Minibinder variants against a two-component transcriptional regulator from Acetobacteraceae

The site on this Acetobacteraceae two-component transcriptional regulator posed a problem of mixed chemistry. Greasy side chains on a helix and a neighboring loop lay among acidic groups and exposed backbone, so a binder had to cover nonpolar surface without stranding polar atoms. All structures here were modeled, and every binding effect is a prediction drawn from them.

Target sequence: MRILLVEDEFLIRLTLAEALTDAGYDVLEAESGDQALGVLEQDPSIRVLLTDIQLPGQLNGLALASKARATRPALPVIYMTGRPDTMADTTQGNLDAFIAKPYLPSQVAATVRRLTEE

Starting binder, 66 residues: ESEKERKFKKYLRQFERLFNDPAYRESTPDFRRLFRVFERAFKEYGGSEESRRIVERYREEYERII

Here is the predicted structure of the unmutated complex.
């Protein structure tokens, strides 16, 4: 299963990507919402968007997901957020999931596996 | 200062924060992964003698912990 991981902090992104790879995912990486949107447009085999909400540039994680869903309305999105309880009103039910900060890369990988095995 | 050097300094501070985080130290898989990723990233972005010495100090400390 191919996942796009969007995280601006380099070492966090690399440790997350390795944890997900060790869990059996094919991981593509982006460091910004704008870069992530470009990757999504070029690769229709991406099955899940895993993104931090706070990203540099013009597109945060919420805006990224909204733009991605303009062409892929059923794309599942997993948000990494410090405020997961405030996100319920802005989400698409079973297409959205949340991982609370702070986290360990192994915990993220385990959560992603749980959410995608169904 | 070069953009590469600014990125290295930023990455080093990220590493130091995580390396000293008790949650990472208590999770052997995450702590080992953090250090492996740091060494690999440093080969790509490092290159000064100061940078090499910093990495060697952290390797010695890492080996005492693990």
């Amino acid at each position: 299963m191919r996942i796009l991981l969007v995280e601006d902090e380099f070492l966090i992104r690399l440790t997350l990507a390795e944890a997900l790879t060790d869990a059996g995912y094919d991981v593509l990486e982006a460091e910004s919402g704008d870069q992530a949107l470009g990757v999504l447009e070029q690769d229709p085999s991406i099955r899940v968007l895993l993104t931090d909400i706070q990203l540099p540039g013009q597109l945060n994680g919420l805006a990224l997901a909204s733009k991605a869903r303009a062409t892929r309305p059923a794309l599942p999105v997993i948000y990494m957020t410090g405020r997961p309880d405030t996100m319920a009103d802005t989400t698409q039910g079973n297409l959205d999931a949340f991982i609370a900060k702070p986290y360990l890369p192994s915990q993220v990988a385990a959560t992603v596996r749980r959410l995608t095995e169904e | 200062e070069s953009e590469k050097e600014r990125k290295f300094k930023k990455y080093l501070r990220q590493f130091e924060r995580l390396f000293n985080d008790p949650a990472y130290r208590e999770s052997t898989p995450d702590f080992r992964r953090l250090f492996r990723v740091f060494e690999r990233a440093f080969k790509e972005y490092g290159g000064s003698e100061e940078s090499r010495r910093i990495v060697e100090r952290y390797r010695e400390e890492y080996e005492r912990i693990i």

The starting binder set its first helix against target Glu9, Phe10 and Leu11, and its second against target Leu104 and Pro105. Its third ran along the target helix from Phe10 to Asp22 and also reached Ser106. Each variant was made from, and compared with, the best design so far, called the working design. All mutations are in the binder.

1. With p.Asp30Phe/p.Leu34Phe, both in helix 3, predicted binding weakened. Binder Asp30 had packed against target Leu104, Pro105 and Ser106, hydrogen bonding to Ser106 and its backbone. The ring replacing it touched target Thr15 and Pro105 but could form no such bonds. Binder residue 34 moved from target Thr15 to Leu11, and the whole pose shifted. The added nonpolar surface apparently did not repay the lost polar anchor.

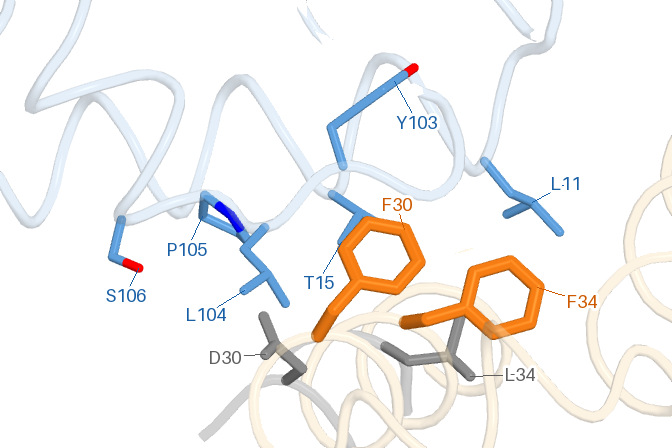
The p.Asp30Phe/p.Leu34Phe mutations near target Leu11, Thr15 and Tyr103 to Ser106, with old side chains gray, new ones orange and target residues blue. These views use one predicted model apiece and draw its polar contacts as dashes; only those that persist from model to model count as bonds in the text.

2. Once p.Gln14Leu/p.Asp30Phe was made, the modeled grip was far looser than the working design's. Binder Gln14, in helix 1, had lain against target Glu9 and hydrogen bonded to the backbone of target Leu11. The variant could not be placed reliably, so its contacts were unknown. Removing hydrogen-bonding side chains at both ends of the site was a plausible cause.

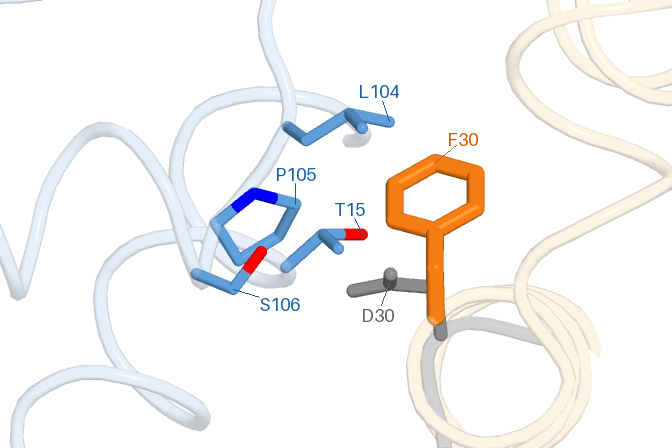
The p.Asp30Phe mutation with target Thr15, Leu104, Pro105 and Ser106.

3. Assessed next, p.Gln14Glu/p.Tyr24Phe was predicted to outperform the working design. Binder Glu14 hydrogen bonded to the backbone of target Phe10, Leu11 and Ile12, where glutamine had reached only Leu11. A carboxylate suits the free NH groups at the start of a helix, which perhaps outweighed repulsion from nearby target Glu9. In helix 2, binder Phe24 kept target Leu104 and Pro105 and added Ile12, a nonpolar setting with little evident use for a hydroxyl. Both mutations were carried forward.

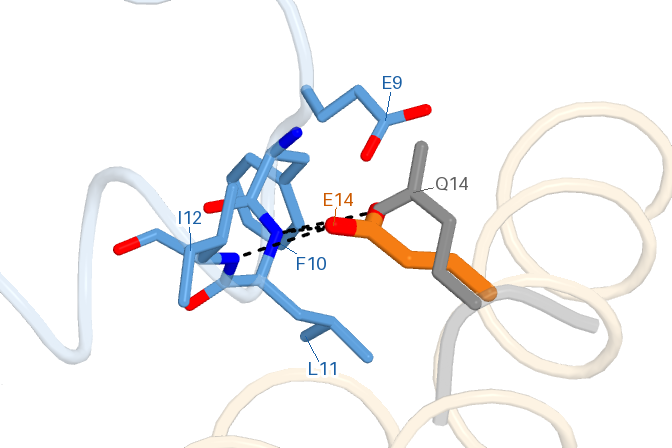
The p.Gln14Glu mutation with target Glu9, Phe10, Leu11 and Ile12.

4. Variant p.Glu14Gln/p.Phe24Pro showed a large loss in computed affinity. Binder Gln14 lay against target Glu9 with none of the glutamate's backbone hydrogen bonds. Binder Pro24 touched only target Leu104, giving up Ile12 and Pro105. Both changes probably hurt, and proline may also have distorted helix 2.

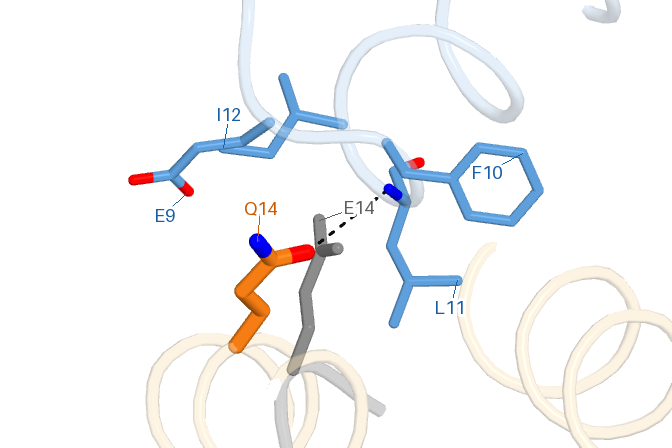
The p.Glu14Gln mutation beside target Glu9 to Ile12.

5. The p.Asp30Ile/p.Arg36Asn variant was expected to bind more weakly than the working design. Binder Ile30 retained only target Pro105, with no hydrogen bonds to Ser106. Further along helix 3, binder Arg36 had formed a salt bridge with target Glu18, whereas the shorter asparagine made no lasting contact. Binder Phe24 also left target Leu104 and Pro105 for Lys101, and a new salt bridge from binder Asp21 to that lysine evidently did not compensate.

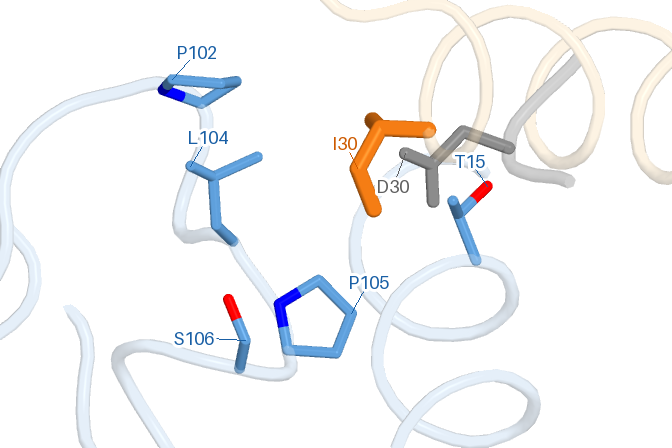
The p.Asp30Ile mutation with target Thr15, Pro102, Leu104, Pro105 and Ser106.

6. With p.Glu14Gln/p.Arg36Ser, modeled binding came out weaker. Binder Gln14 held the backbone of target Leu11 but not that of Phe10 or Ile12, and binder Ser36 fell short of target Glu18. This again suggested that an amide capped the target helix less well than a carboxylate, although the second mutation prevented a clean test.

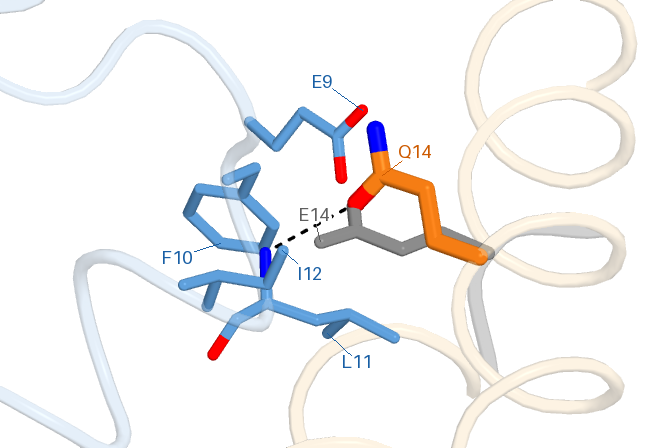
The p.Glu14Gln mutation at the backbone of target Glu9 to Ile12.

7. With p.Tyr11Arg/p.Phe15Leu, both in helix 1, predicted binding weakened sharply. Binder Tyr11 had rested on target Phe10, and binder Phe15 on target Leu11. No dependable pose emerged for the variant. Placing a charge beside this greasy patch while shrinking a neighboring side chain may have undermined the packing.

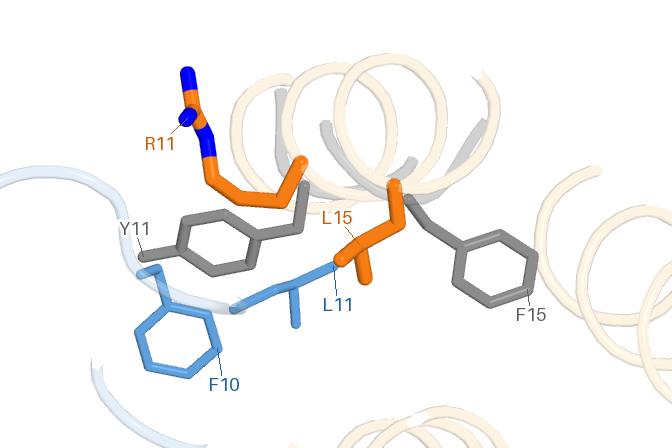
The p.Tyr11Arg/p.Phe15Leu variant laid onto the earlier design's pose, with target Phe10 and Leu11.

8. Once p.Asp30Tyr/p.Ala41Tyr was made, the computed grip was far looser. Binder Tyr30 touched target Thr15 and Pro105 without bonding to Ser106. Late in helix 3, binder Ala41 had only grazed target Phe10 and Leu11, and its replacement packed against Phe10. Meanwhile binder Phe24 lost target Leu104 and Pro105, and binder Glu14 lost its bond to target Ile12. The added bulk seemed to displace established contacts.

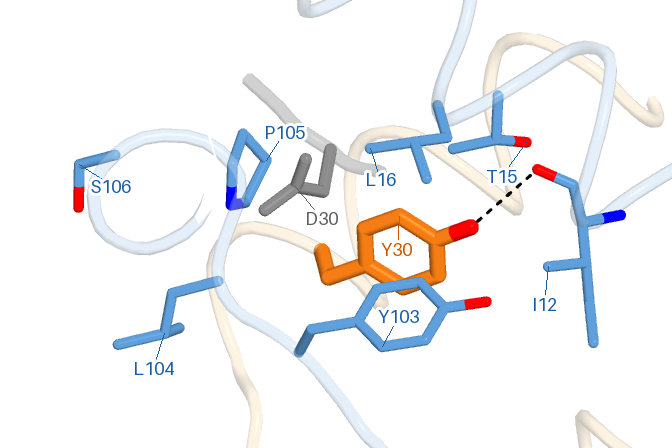
The p.Asp30Tyr mutation with target Ile12, Thr15, Leu16 and Tyr103 to Ser106.

9. On assessment, p.Tyr11Phe/p.Arg33Tyr was predicted to underperform the working design by a wide margin. Binder Arg33, in helix 3, had stretched across target Thr15, Glu18 and Ala19 to a salt bridge with Asp22. A rigid ring might follow that path poorly, while binder residue 11, beside target Phe10, lost only a hydroxyl. The pose was too uncertain to assign the cause.

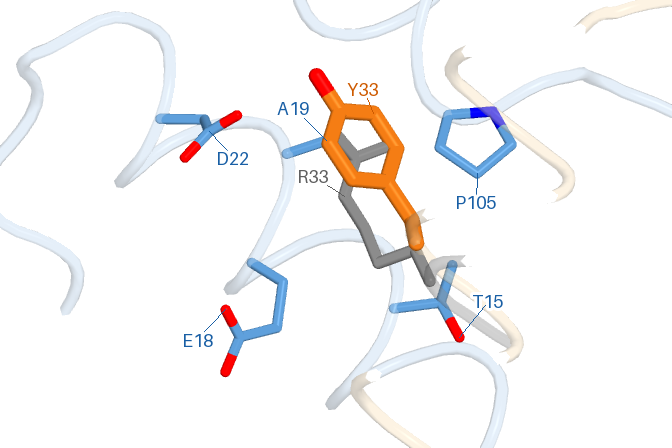
The p.Arg33Tyr mutation with target Thr15, Glu18, Ala19, Asp22 and Pro105.

10. Variant p.Asp30Ser/p.Val37Ile gave a large loss in predicted affinity. Binder Ser30 touched only target Pro105 and, although polar, did not hydrogen bond to Ser106. In mid-helix 3, binder Ile37 met target Leu11 and Leu14 just as valine had. The contacts therefore pointed toward the missing aspartate, though crowding by isoleucine could not be excluded.

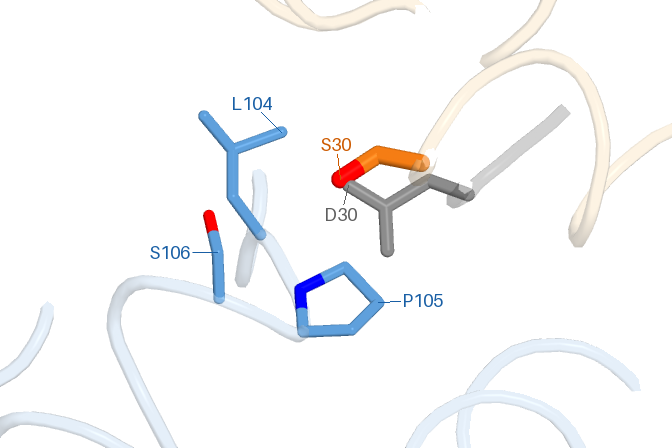
The p.Asp30Ser mutation with target Leu104, Pro105 and Ser106.

11. The p.Arg33Met/p.Arg36Met variant was expected to bind on par with the working design. The salt bridges to target Asp22 and Glu18 from these positions disappeared, but binder Met33 still covered target Thr15, Glu18 and Ala19, and binder Met36 lay against Glu18. Long, flexible side chains thus seemed able to replace charge with packing, perhaps because exposed salt bridges gain little over hydration. Neither mutation was kept.

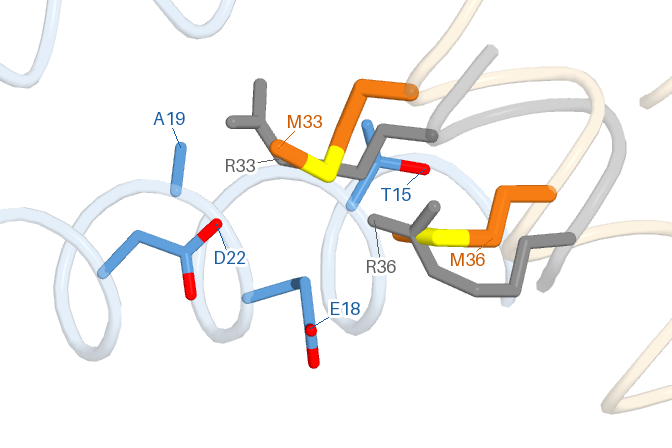
The p.Arg33Met/p.Arg36Met mutations with target Thr15, Glu18, Ala19 and Asp22.

12. With p.Arg36Pro/p.Tyr45Phe, computed binding came out weaker. Binder Pro36 offered target Glu18 neither charge nor packing, and it may have strained helix 3. Near the end of that helix, binder Phe45 failed to maintain the tyrosine's contact with target Phe10. Either loss could have mattered.

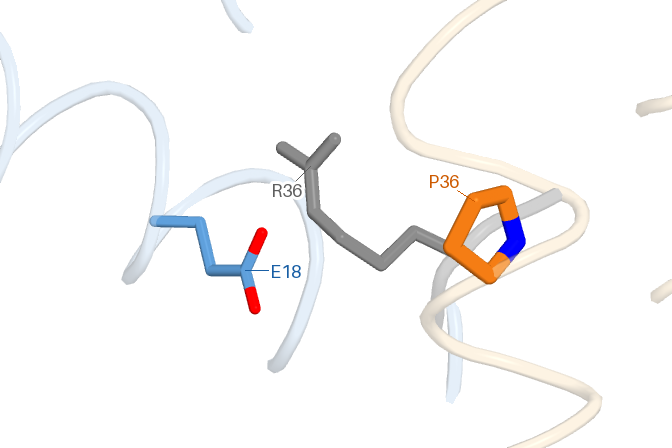
The p.Arg36Pro mutation with target Glu18.

13. With p.Tyr11Ile/p.Phe31Leu, predicted binding improved. Binder Ile11 packed against both target Phe10 and Leu11, where tyrosine had met only Phe10. Binder Lys7 also gained target Phe10, and binder Leu34 gained target Leu11, suggesting that the compact branched side chain allowed a closer fit. Binder residue 31, in helix 3, had no persistent target contact before or after, though it may have acted through the fold. Both mutations entered the working design.

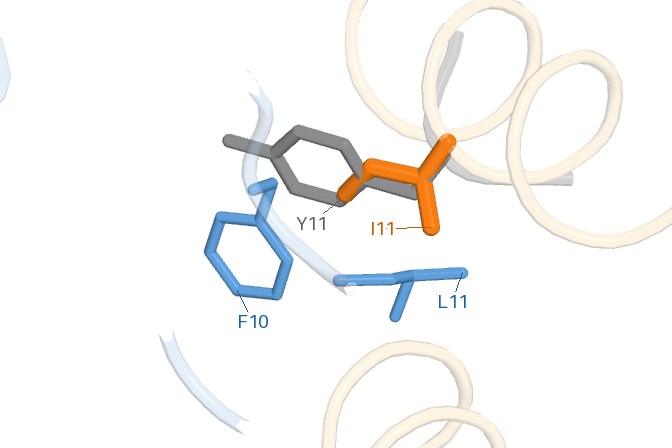
The p.Tyr11Ile mutation with target Phe10 and Leu11.

14. Once p.Ile11Tyr/p.Ala41Leu was made, the modeled grip was far looser. The restored tyrosine touched target Phe10 but not Leu11, while binder Leu41 added target Leu14 to alanine's contact with Phe10. Binder Lys7 lost target Phe10, and binder Glu14 lost its bonds to the backbone of target Phe10 and Ile12. Two larger side chains may have wedged the binder away from the tip of the target helix.

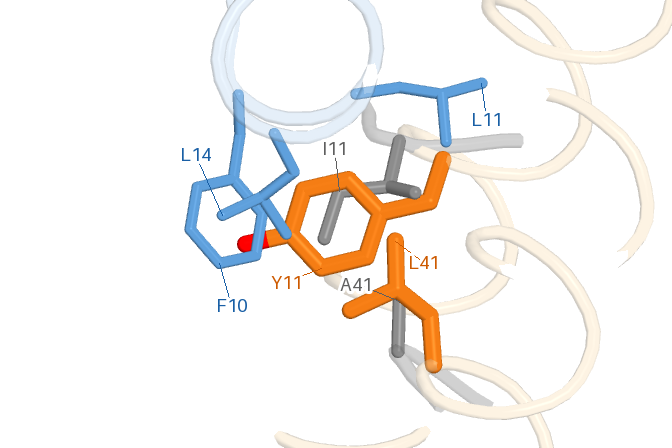
The p.Ile11Tyr/p.Ala41Leu mutations with target Phe10, Leu11 and Leu14.

15. When assessed, p.Ala23Pro/p.Thr28Leu was predicted to perform like the working design. In helix 2, binder Ala23 had packed against target Leu104, which proline only brushed. Binder residue 28, in helix 3, made no regular target contact as threonine or leucine. Both positions appeared peripheral, and the mutations were not retained.

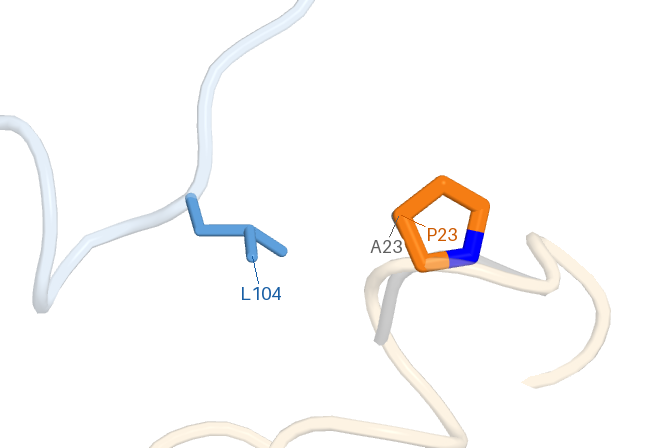
The p.Ala23Pro mutation with target Leu104.

16. Variant p.Phe24Gly/p.Asp30Asn brought a large loss in computed affinity. Glycine left nothing to fill the space binder Phe24 had occupied against target Ile12, Leu104 and Pro105. Binder Asn30, despite resembling aspartate in shape, merely skimmed target Leu104 and Pro105 and made no bonds to Ser106. Binder Ala23 lost target Leu104 too, so the hold on this segment seemed largely gone.

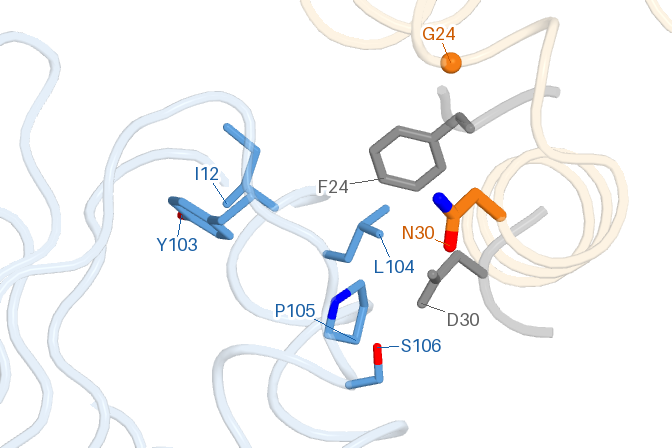
The p.Phe24Gly/p.Asp30Asn mutations with target Ile12 and Tyr103 to Ser106.

17. The p.Arg33Pro/p.Val37Asp variant was expected to bind far more weakly than the working design. Binder Arg33 had spanned target Glu18, Ala19 and Asp22, and binder Val37 had sat against target Leu11 and Leu14. No credible pose was found. Proline could have disrupted helix 3, and aspartate would have brought a negative charge against leucines and close to target Glu18.

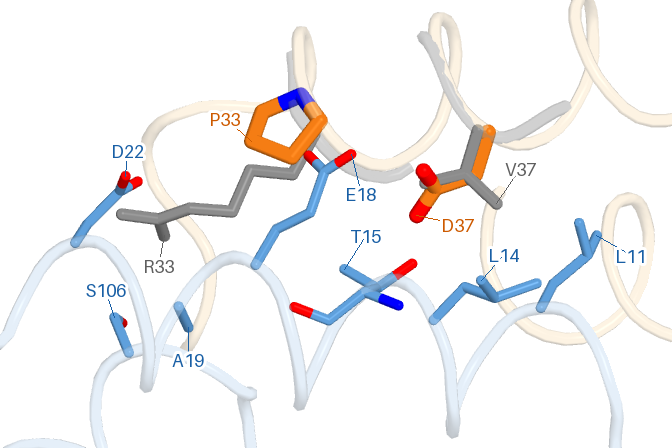
The p.Arg33Pro/p.Val37Asp variant laid onto the earlier design's pose, with target Leu11, Leu14, Thr15, Glu18, Ala19, Asp22 and Ser106.

The best design overall was variant 13, which carried p.Tyr11Ile/p.Gln14Glu/p.Tyr24Phe/p.Phe31Leu relative to the start. It had a confidently modeled interface and was predicted to bind far better than the starting binder.

Final binder: ESEKERKFKKILREFERLFNDPAFRESTPDLRRLFRVFERAFKEYGGSEESRRIVERYREEYERII

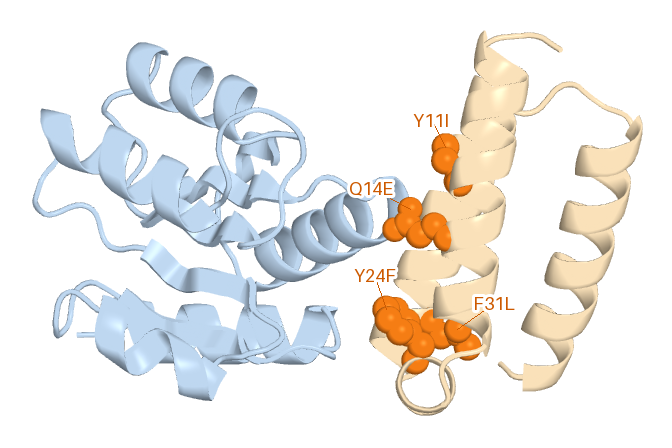
The whole final complex, with the target pale blue, the binder pale orange and side chains that differ from the start as orange spheres.

Because mutations came in pairs, the preferences at single positions remained inferences. The predictions favored two carboxylate anchors: binder Glu14 on the backbone of target Phe10 to Ile12, and binder Asp30 at target Ser106. Every variant that replaced either ranked lower, even with the matching amide.

Around these anchors, the models favored closely fitted nonpolar side chains. Binder Ile11, Phe15, Leu34, Val37, Phe38, Ala41 and Tyr45 covered target Phe10, Leu11 and Leu14, while binder Phe24 joined target Ile12 to Leu104 and Pro105. Binder positions 33 and 36, facing target Glu18 and its neighbors, appeared to need long, flexible side chains, with arginine or methionine serving. Binder Arg17 and Arg40 paired with target Glu9 and Glu18 but were never varied. The changes to avoid, on these predictions, were charge at binder positions 11 and 37, bulk at 41, loss of the ring at 24, and short side chains or proline at 33 and 36.